User: My starting design is a nanobody against a DRBM domain-containing protein from Clavulina sp. PMI_390.

Nanobody: QVQLQESGGGLVQAGSSLRLACAATGSIFSKLVMGWYRQAPGKQRGMVAIITSEGYTFYADSVKGRFTISRDNAKNTVYLQMNSLKPEDTATYYCHAFDISATRRYTPEDNYWGQGTQVTVSS

Target: MPFISRNLIFFHNTIAIPRSLSYDWDIVRGWDPEGQERWCVTLIIEGTHVAKGYGKDIAWAKDKACWEYCTAKGLHPPSY

Here is the predicted structure of the unmutated complex.
């Protein structure tokens, strides 16, 4: 199954665009909370580090960071 | 550097249908997340429908069941079929494109927008 960046798409279109936000990523290779070596991606909104995601690849880790941010705000990406 | 051109807008009565089209040039169309936004006077620009490069779709709740987004990669074109139009659908409709695979910092200027096409639905 192809990976779909559903949470990044949701964040981008429902939060970043309507609010004219800039965002960036801090991307490092490191260890997740379970001790597995992963990409560690931090979502940065207008200079503030707001959420972090881990994954085997950068796209997955970015999407997870967006999921963490949206979930913390009480938002839910649409079902497919 | 993607250029987007909308067409298909107009003035119609409530209950009518319209089909918007957006032709894209420049970048590799098949890698873009494409979509439609709309903006009425005095309102913020709002998402209507999104279609991914893989063909997955997202809709605003207000248009689900009435609007259908589709893409034709051979023609570098995205479509919005709008059925059962209501006066509250009156807006300027903008085609939108975004390369989700970019790894650089994002600013609002990294979105690609068309010039807009007017849809007016009278009661």
């Amino acid at each position: 199954m192809p990976f779909i960046s559903r949470n990044l798409i949701f964040f981008h279109n429902t939060i970043a665009i309507p609010r004219s936000l800039s965002y960036d990523w801090d991307i490092v290779r490191g260890w997740d909370p379970e001790g597995q070596e992963r990409w560690c991606v931090t979502l940065i909104i207008e200079g503030t580090h707001v959420a972090k995601g881990y994954g085997k690849d950068i796209a997955w880790a970015k999407d997870k960071a967006c999921w963490e941010y949206c979930t913390a705000k009480g938002l839910h990406p649409p079902s497919y | 550097q993607v250029q987007l051109q909308e067409s298909g807008g107009g003035l119609v009565q409530a209950g009518s249908s319209l089909r918007l089209a957006c032709a894209a040039t420049g970048s590799i169309f098949s890698k873009l997340v494409m979509g439609w936004y709309r903006q009425a006077p005095g309102k913020q620009r709002g998402m209507v429908a999104i279609i991914t490069s893989e063909g997955y779709t997202f809709y605003a709740d207000s248009v689900k069941g009435r609007f259908t987004i589709s893409r034709d990669n051979a023609k570098n074109t995205v479509y919005l079929q709008m059925n059962s139009l209501k006066p509250e659908d009156t807006a300027t409709y903008y085609c939108h494109a975004f390369d989700i695979s970019a790894t650089r910092r994002y600013t609002p200027e990294d979105n690609y927008w068309g010039q807009g096409t007017q849809v007016t639905v009278s009661s």

How does it sit on the target?

Expert: The binder covers a helical stretch. Its Ile100 in CDR3 lies against target Leu8 and Ile9, while its Tyr37, Ile50, His96, Phe98, Asn111 and Trp113 gather around target His12, Asn13 and Ile17. CDR3 also runs alongside target Ser20 to Asp24, and CDR2 reaches both ends of the target chain. Numbering is sequential along each chain, not an antibody scheme. All structures and shifts in binding described here are computed, with no measurement behind them.

User: What does I100L do in CDR3?

Expert: It is predicted to leave the stability of the complex about unchanged. Leucine rests against target Leu8 and Ile9 just as isoleucine does, which suggests that this nonpolar patch accepts either branching pattern. The starting design remains the running best.

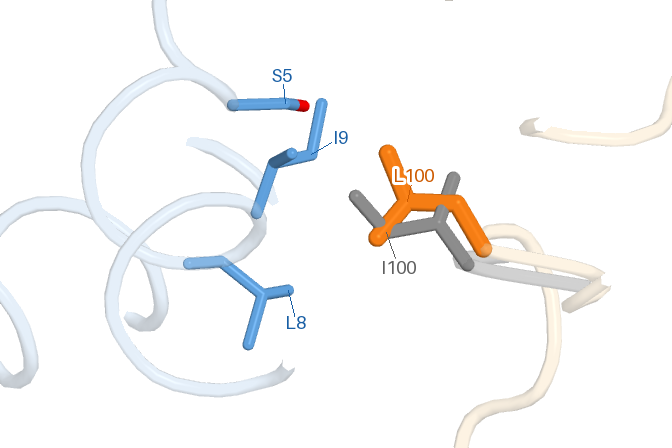
I100L is shown near target Ser5, Leu8 and Ile9, with the old side chain gray, the new one orange and target residues blue. Only one of the repeated predictions is pictured each time, with dashes for its possible hydrogen bonds; the text follows the consensus of the predictions, so the two can differ.

User: And Y106L, further along that loop?

Expert: This change is predicted to destabilize the complex strongly and is dropped. Binder Tyr106 lies against target His12 and Tyr23, and its backbone hydrogen-bonds to that of Tyr23. The leucine variant cannot be placed reliably on the target. Leucine has the same backbone groups, so the broad ring may be what holds them in position.

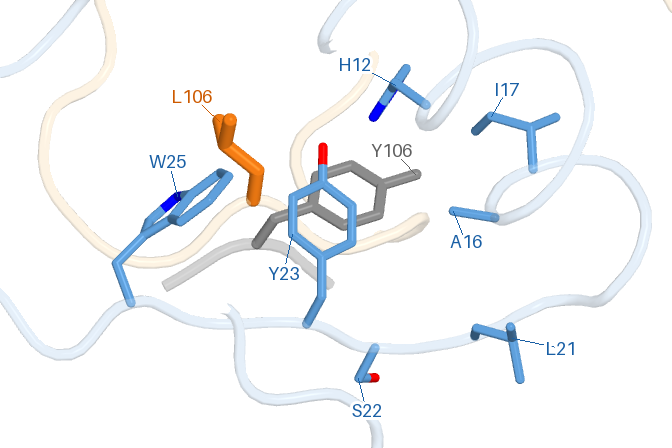
Y106L is shown with target residues including His12, Ile17 and Tyr23.

User: What about I50N in CDR2?

Expert: The predicted effect on stability is roughly neutral, so binder Ile50 stays. In the variant, its contact with target Asn13 becomes a hydrogen bond from the new asparagine, and binder Met47 also comes to touch Asn13. The bond may only repay the cost of taking a polar group out of water.

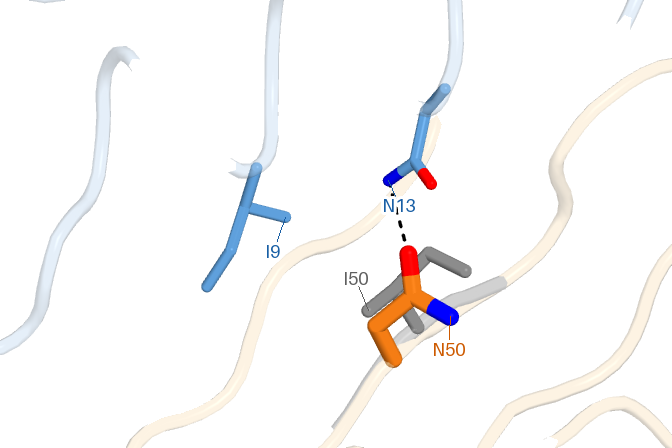
I50N is shown beside target Ile9 and Asn13.

User: How does Y106T fare?

Expert: Strong destabilization is predicted, and binder Tyr106 is kept. Where tyrosine meets target His12 and Tyr23, the threonine variant yields no trustworthy arrangement to inspect. Threonine retains a hydroxyl and generally suits strands, but like leucine it lacks the flat ring that probably bridges the target's helix and strand.

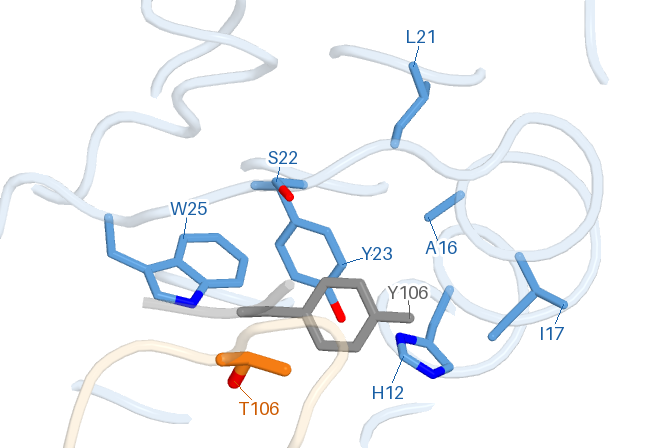
Y106T appears among target residues including His12, Ser22 and Tyr23.

User: What happens with I100N?

Expert: It is predicted to destabilize the complex greatly and is set aside. Binder Ile100 covers target Leu8 and Ile9, whereas with asparagine the binding geometry becomes uncertain. A likely reason is that an amide gives up its water without finding hydrogen-bond partners in those hydrocarbon side chains.

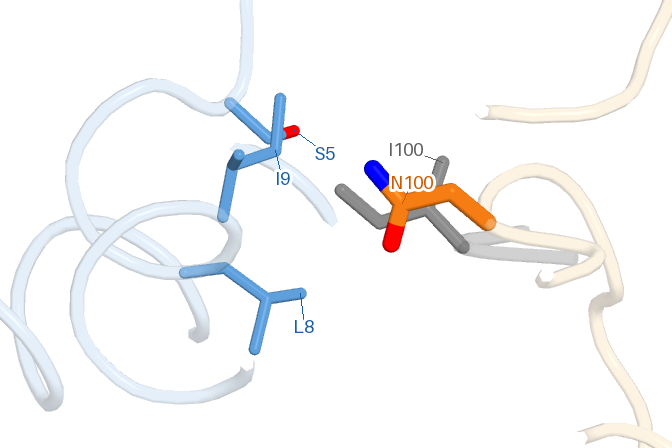
The I100N variant is laid onto the earlier design's pose near target Ser5, Leu8 and Ile9.

User: And F58D in CDR2?

Expert: The complex is predicted to be about as stable as before, and the running best is unchanged. Binder Phe58 touches target Arg6, Ile9, Pro78 and Tyr80. Aspartate holds none of them consistently, and binder Ile50 also loses target Asn13. The contacts do not explain why these losses cost so little.

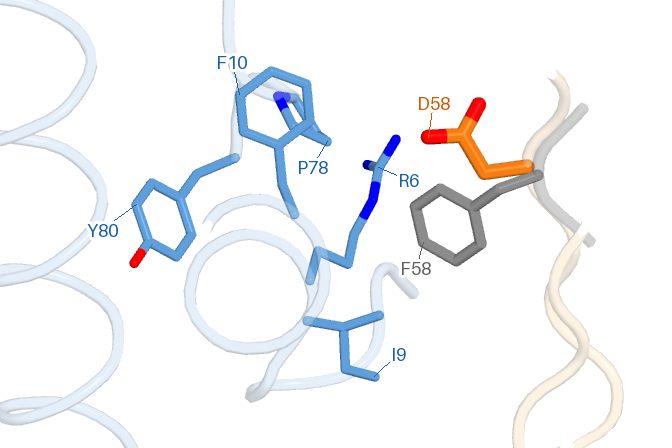
F58D is shown with target Arg6, Ile9, Phe10, Pro78 and Tyr80.

User: Back in CDR3, what comes of I100T?

Expert: The prediction is a sharply destabilized complex, so binder Ile100 remains. Isoleucine sits on target Leu8 and Ile9, but no reliable binding mode emerges for the variant. Threonine branches at the same carbon as isoleucine, yet it is shorter and carries a hydroxyl. Since leucine is tolerated, nonpolar bulk seems to matter more here than branching.

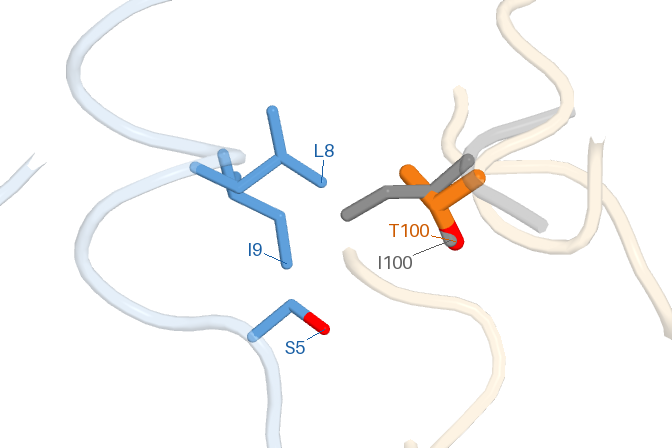
I100T is drawn next to target Ser5, Leu8 and Ile9.

User: What does T57Y do in CDR2?

Expert: T57Y is predicted to destabilize the complex severely, so it is not kept. Binder Thr57 only grazes target Tyr80, and the variant has no dependable placement. So faint a contact cannot account for the result. Perhaps the bulky ring disturbs the shape of CDR2.

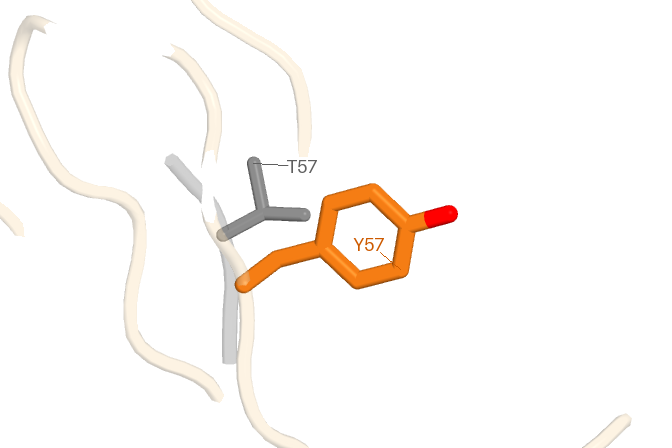
T57Y is shown with no target residue near enough to draw.

User: How about P108S in CDR3?

Expert: A large destabilization is predicted, and proline stays. Binder Pro108 nestles against target Ser20 and Leu21, while the serine variant's position on the target is unresolved. Proline restricts backbone rotation, so replacing it may loosen the part of CDR3 that presents Tyr106.

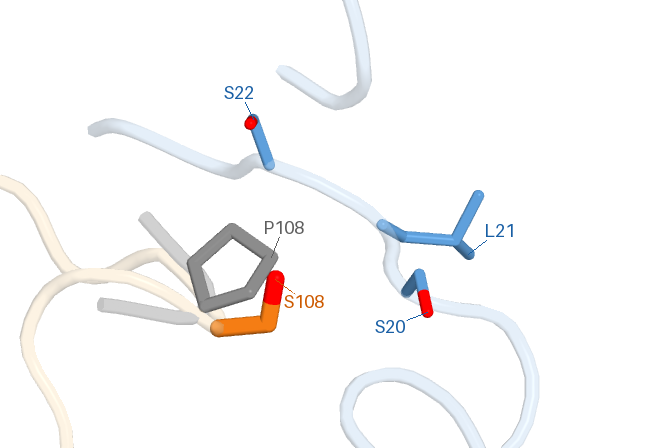
P108S appears alongside target Ser20, Leu21 and Ser22.

User: What is the effect of F58M in CDR2?

Expert: It is predicted to stabilize the complex, and this variant becomes the running best. Phenylalanine touches target Arg6, Ile9, Pro78 and Tyr80. Methionine keeps the last three and trades Arg6 for target Phe10. Its flexible, nonpolar chain may settle among these residues more comfortably than a rigid ring. That would also fit the neutral result with aspartate: if the ring contributes little overall, removing it costs little, and a better-fitting side chain has something to add.

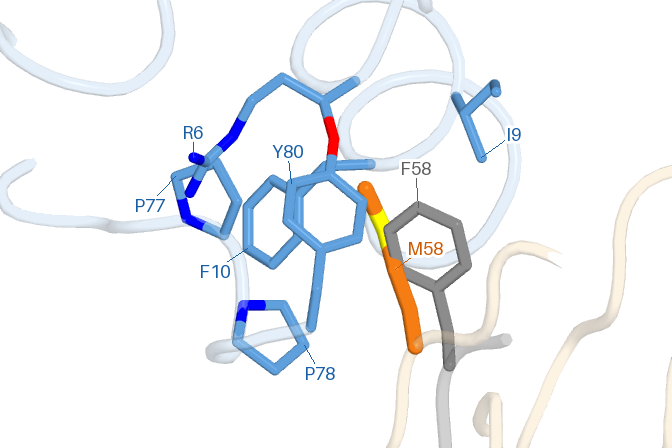
F58M is shown among target residues including Arg6, Ile9, Phe10, Pro78 and Tyr80.

User: With Met58 in the binder, what does Y106L do?

Expert: Compared with the new running best, it is predicted to destabilize the complex, and tyrosine is retained. Leucine still touches target Tyr23, but the backbone hydrogen bond to that residue and the contact with target His12 both disappear. The losses spread: binder Met58 leaves target Ile9, binder His96 leaves target Ile17, and binder Pro108 leaves target Ser20. This supports the idea that the tyrosine ring helps seat the binder well beyond its own contacts.

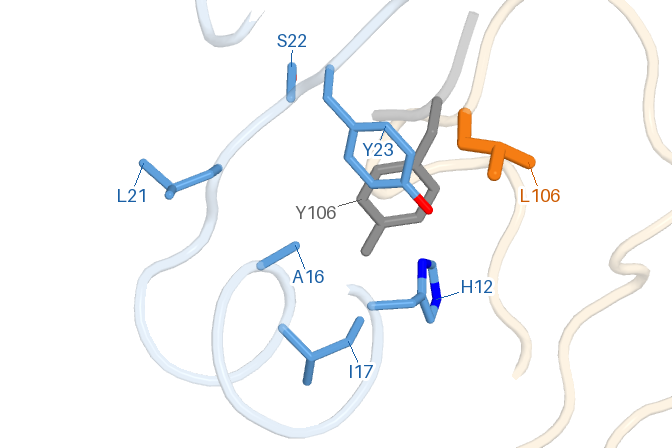
Y106L is drawn with target residues including His12, Leu21 and Tyr23.

User: And I100S?

Expert: Serine here is predicted to destabilize the complex, so the change is discarded. Binder Ile100 covers target Leu8 and Ile9, whereas serine makes no lasting contact with the target. It is probably too small and too polar to shield that side of the helix from water, in line with the asparagine and threonine variants.

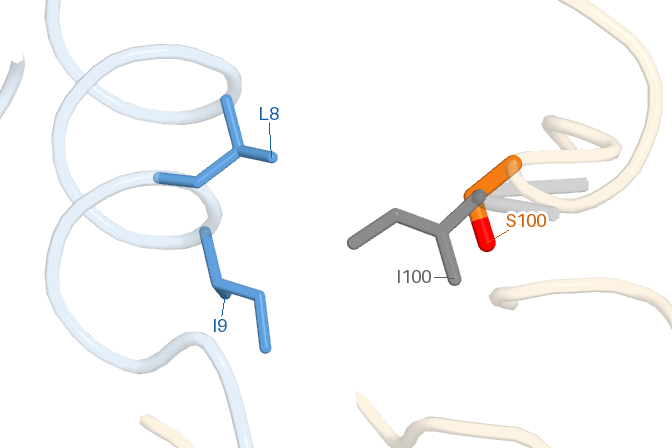
I100S is shown beside target Leu8 and Ile9.

User: What about N111D, near the end of CDR3?

Expert: The change is predicted to stabilize the complex and joins F58M in the running best. Like asparagine, aspartate hydrogen-bonds to target His12 and lies against target Ile17. Elsewhere, binder Met58 loses target Ile9 and binder Pro108 loses target Leu21, so the contacts alone do not explain the gain. The two side chains are nearly the same shape, and a negatively charged carboxylate may simply be a better partner for histidine than a neutral amide, especially if the histidine carries some positive charge.

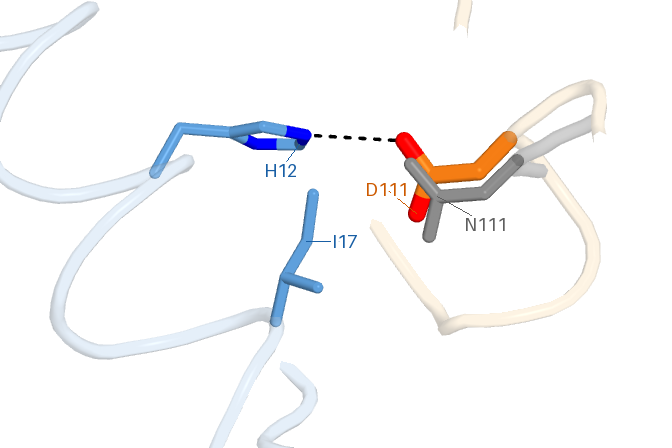
N111D appears with target His12 and Ile17.

User: How does R104G in CDR3 turn out?

Expert: A more stable complex is predicted, and R104G is carried forward with F58M and N111D. Binder Arg104 hydrogen-bonds through its backbone to target Trp25, while glycine only brushes target Asp24 and Trp25. The gain therefore has no obvious source in the contacts. Glycine can adopt backbone angles that other residues find strained, which might let the loop relax beside the target's strand. Removing a bulky positive charge next to binder Arg105 could also help, and this variant cannot separate the two ideas.

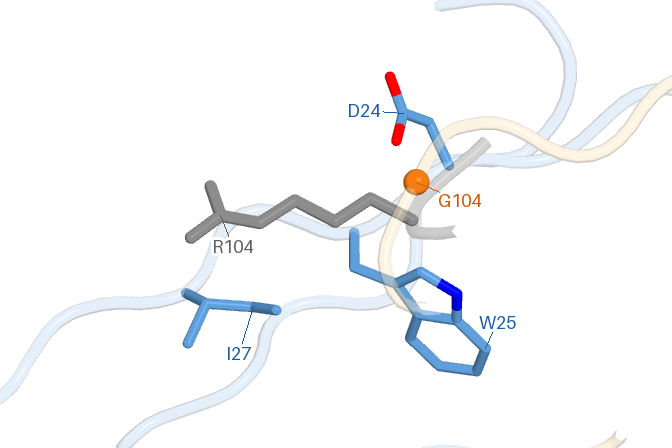
R104G is shown near target Asp24, Trp25 and Ile27.

User: What happens with P108T?

Expert: It is predicted to destabilize the complex, and the running best keeps its proline. At this stage binder Pro108 rests against target Ser20, and threonine does too, so that contact does not account for the difference. As with serine, the likelier loss is the restraint that proline's ring places on the CDR3 backbone.

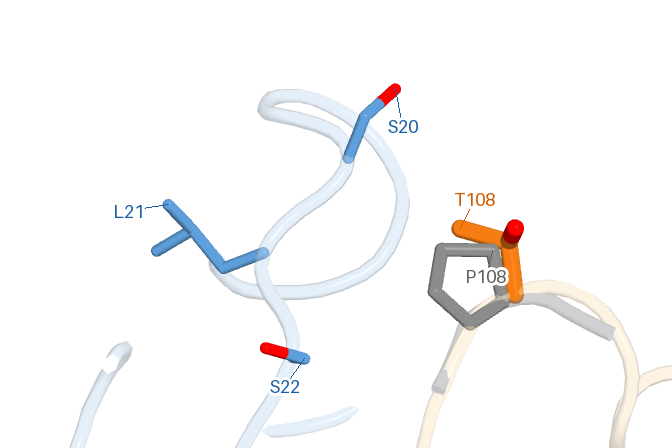
P108T is drawn beside target Ser20, Leu21 and Ser22.

User: And E109K, at the next position in the loop?

Expert: Predicted stability stays about level, so the change is not adopted. Neither binder Glu109 nor the lysine replacing it keeps up any contact with the target. That even a reversal of charge matters so little suggests a side chain facing the solvent.

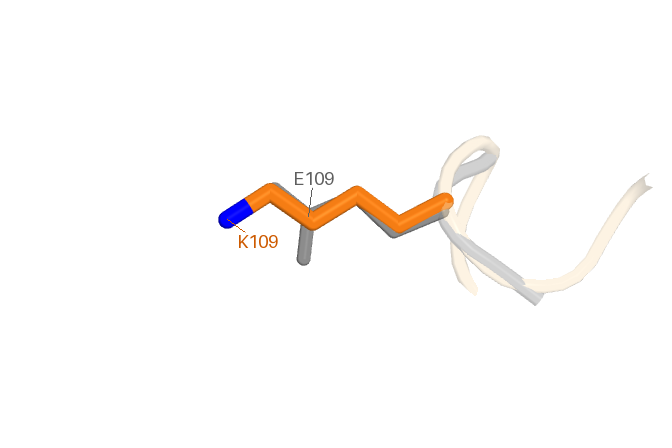
E109K is shown with no target residue close enough to appear.

User: What does P108Y do?

Expert: Tyrosine at this position is predicted to destabilize the complex and is left out. Binder Pro108 touches target Ser20, while tyrosine, despite its size, finds no persistent partner on the target. Small, branched and aromatic replacements all fare worse than proline, which points to its effect on the shape of the loop.

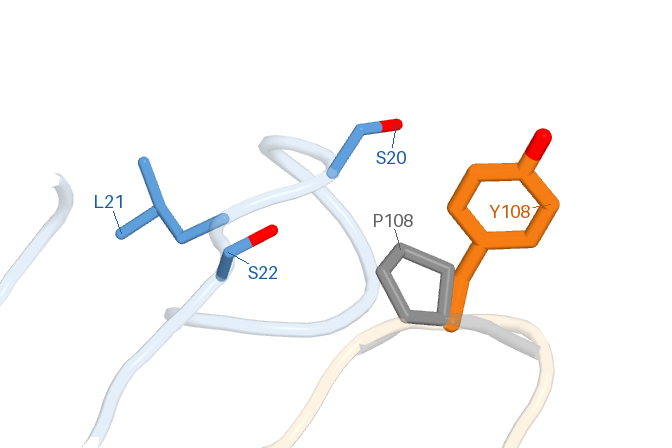
P108Y appears near target Ser20, Leu21 and Ser22.

User: Which design is best overall?

Expert: It is the one carrying F58M, N111D and R104G. Together these changes are predicted to stabilize the complex greatly relative to the start, and the interface is modelled with confidence.

Final design: QVQLQESGGGLVQAGSSLRLACAATGSIFSKLVMGWYRQAPGKQRGMVAIITSEGYTMYADSVKGRFTISRDNAKNTVYLQMNSLKPEDTATYYCHAFDISATGRYTPEDDYWGQGTQVTVSS

In this model, binder Met58 rests on target Phe10, and binder Asp111 hydrogen-bonds to target His12. Binder Val33 and Ile50 join Ile100 around target Ile9. Along CDR3, the backbones of binder Ala102 and Arg105 hydrogen-bond to target Lys62 and Asp24 respectively, and binder Tyr106 keeps its backbone pairing with target Tyr23.

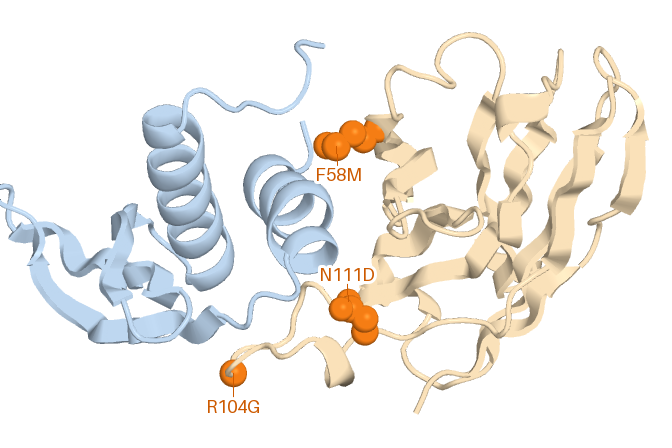
The whole final complex is shown with the target pale blue, the binder pale orange and the side chains that differ from the start as orange spheres.

User: So what does this target want from a binder?

Expert: The predictions favor a CDR3 that covers the target's helix and pairs with the neighboring strand. That calls for a sizeable aliphatic side chain, isoleucine or leucine, at binder position 100 over target Leu8 and Ile9, tyrosine at 106 against target His12 and Tyr23, and proline at 108, probably to hold the loop's shape. Binder Tyr37, His96, Phe98 and Trp113 complete the surface around target His12, Asn13 and Ile17, though no variant tests them.

They also favor a flexible, nonpolar methionine at binder position 58 beside target Phe10, a negatively charged aspartate at 111 facing target His12, and glycine at 104. Asparagine at 50 and lysine at 109 make little predicted difference. What they disfavor is a small or polar residue at 100, loss of the ring at 106, replacement of the proline at 108, and a bulky tyrosine at 57.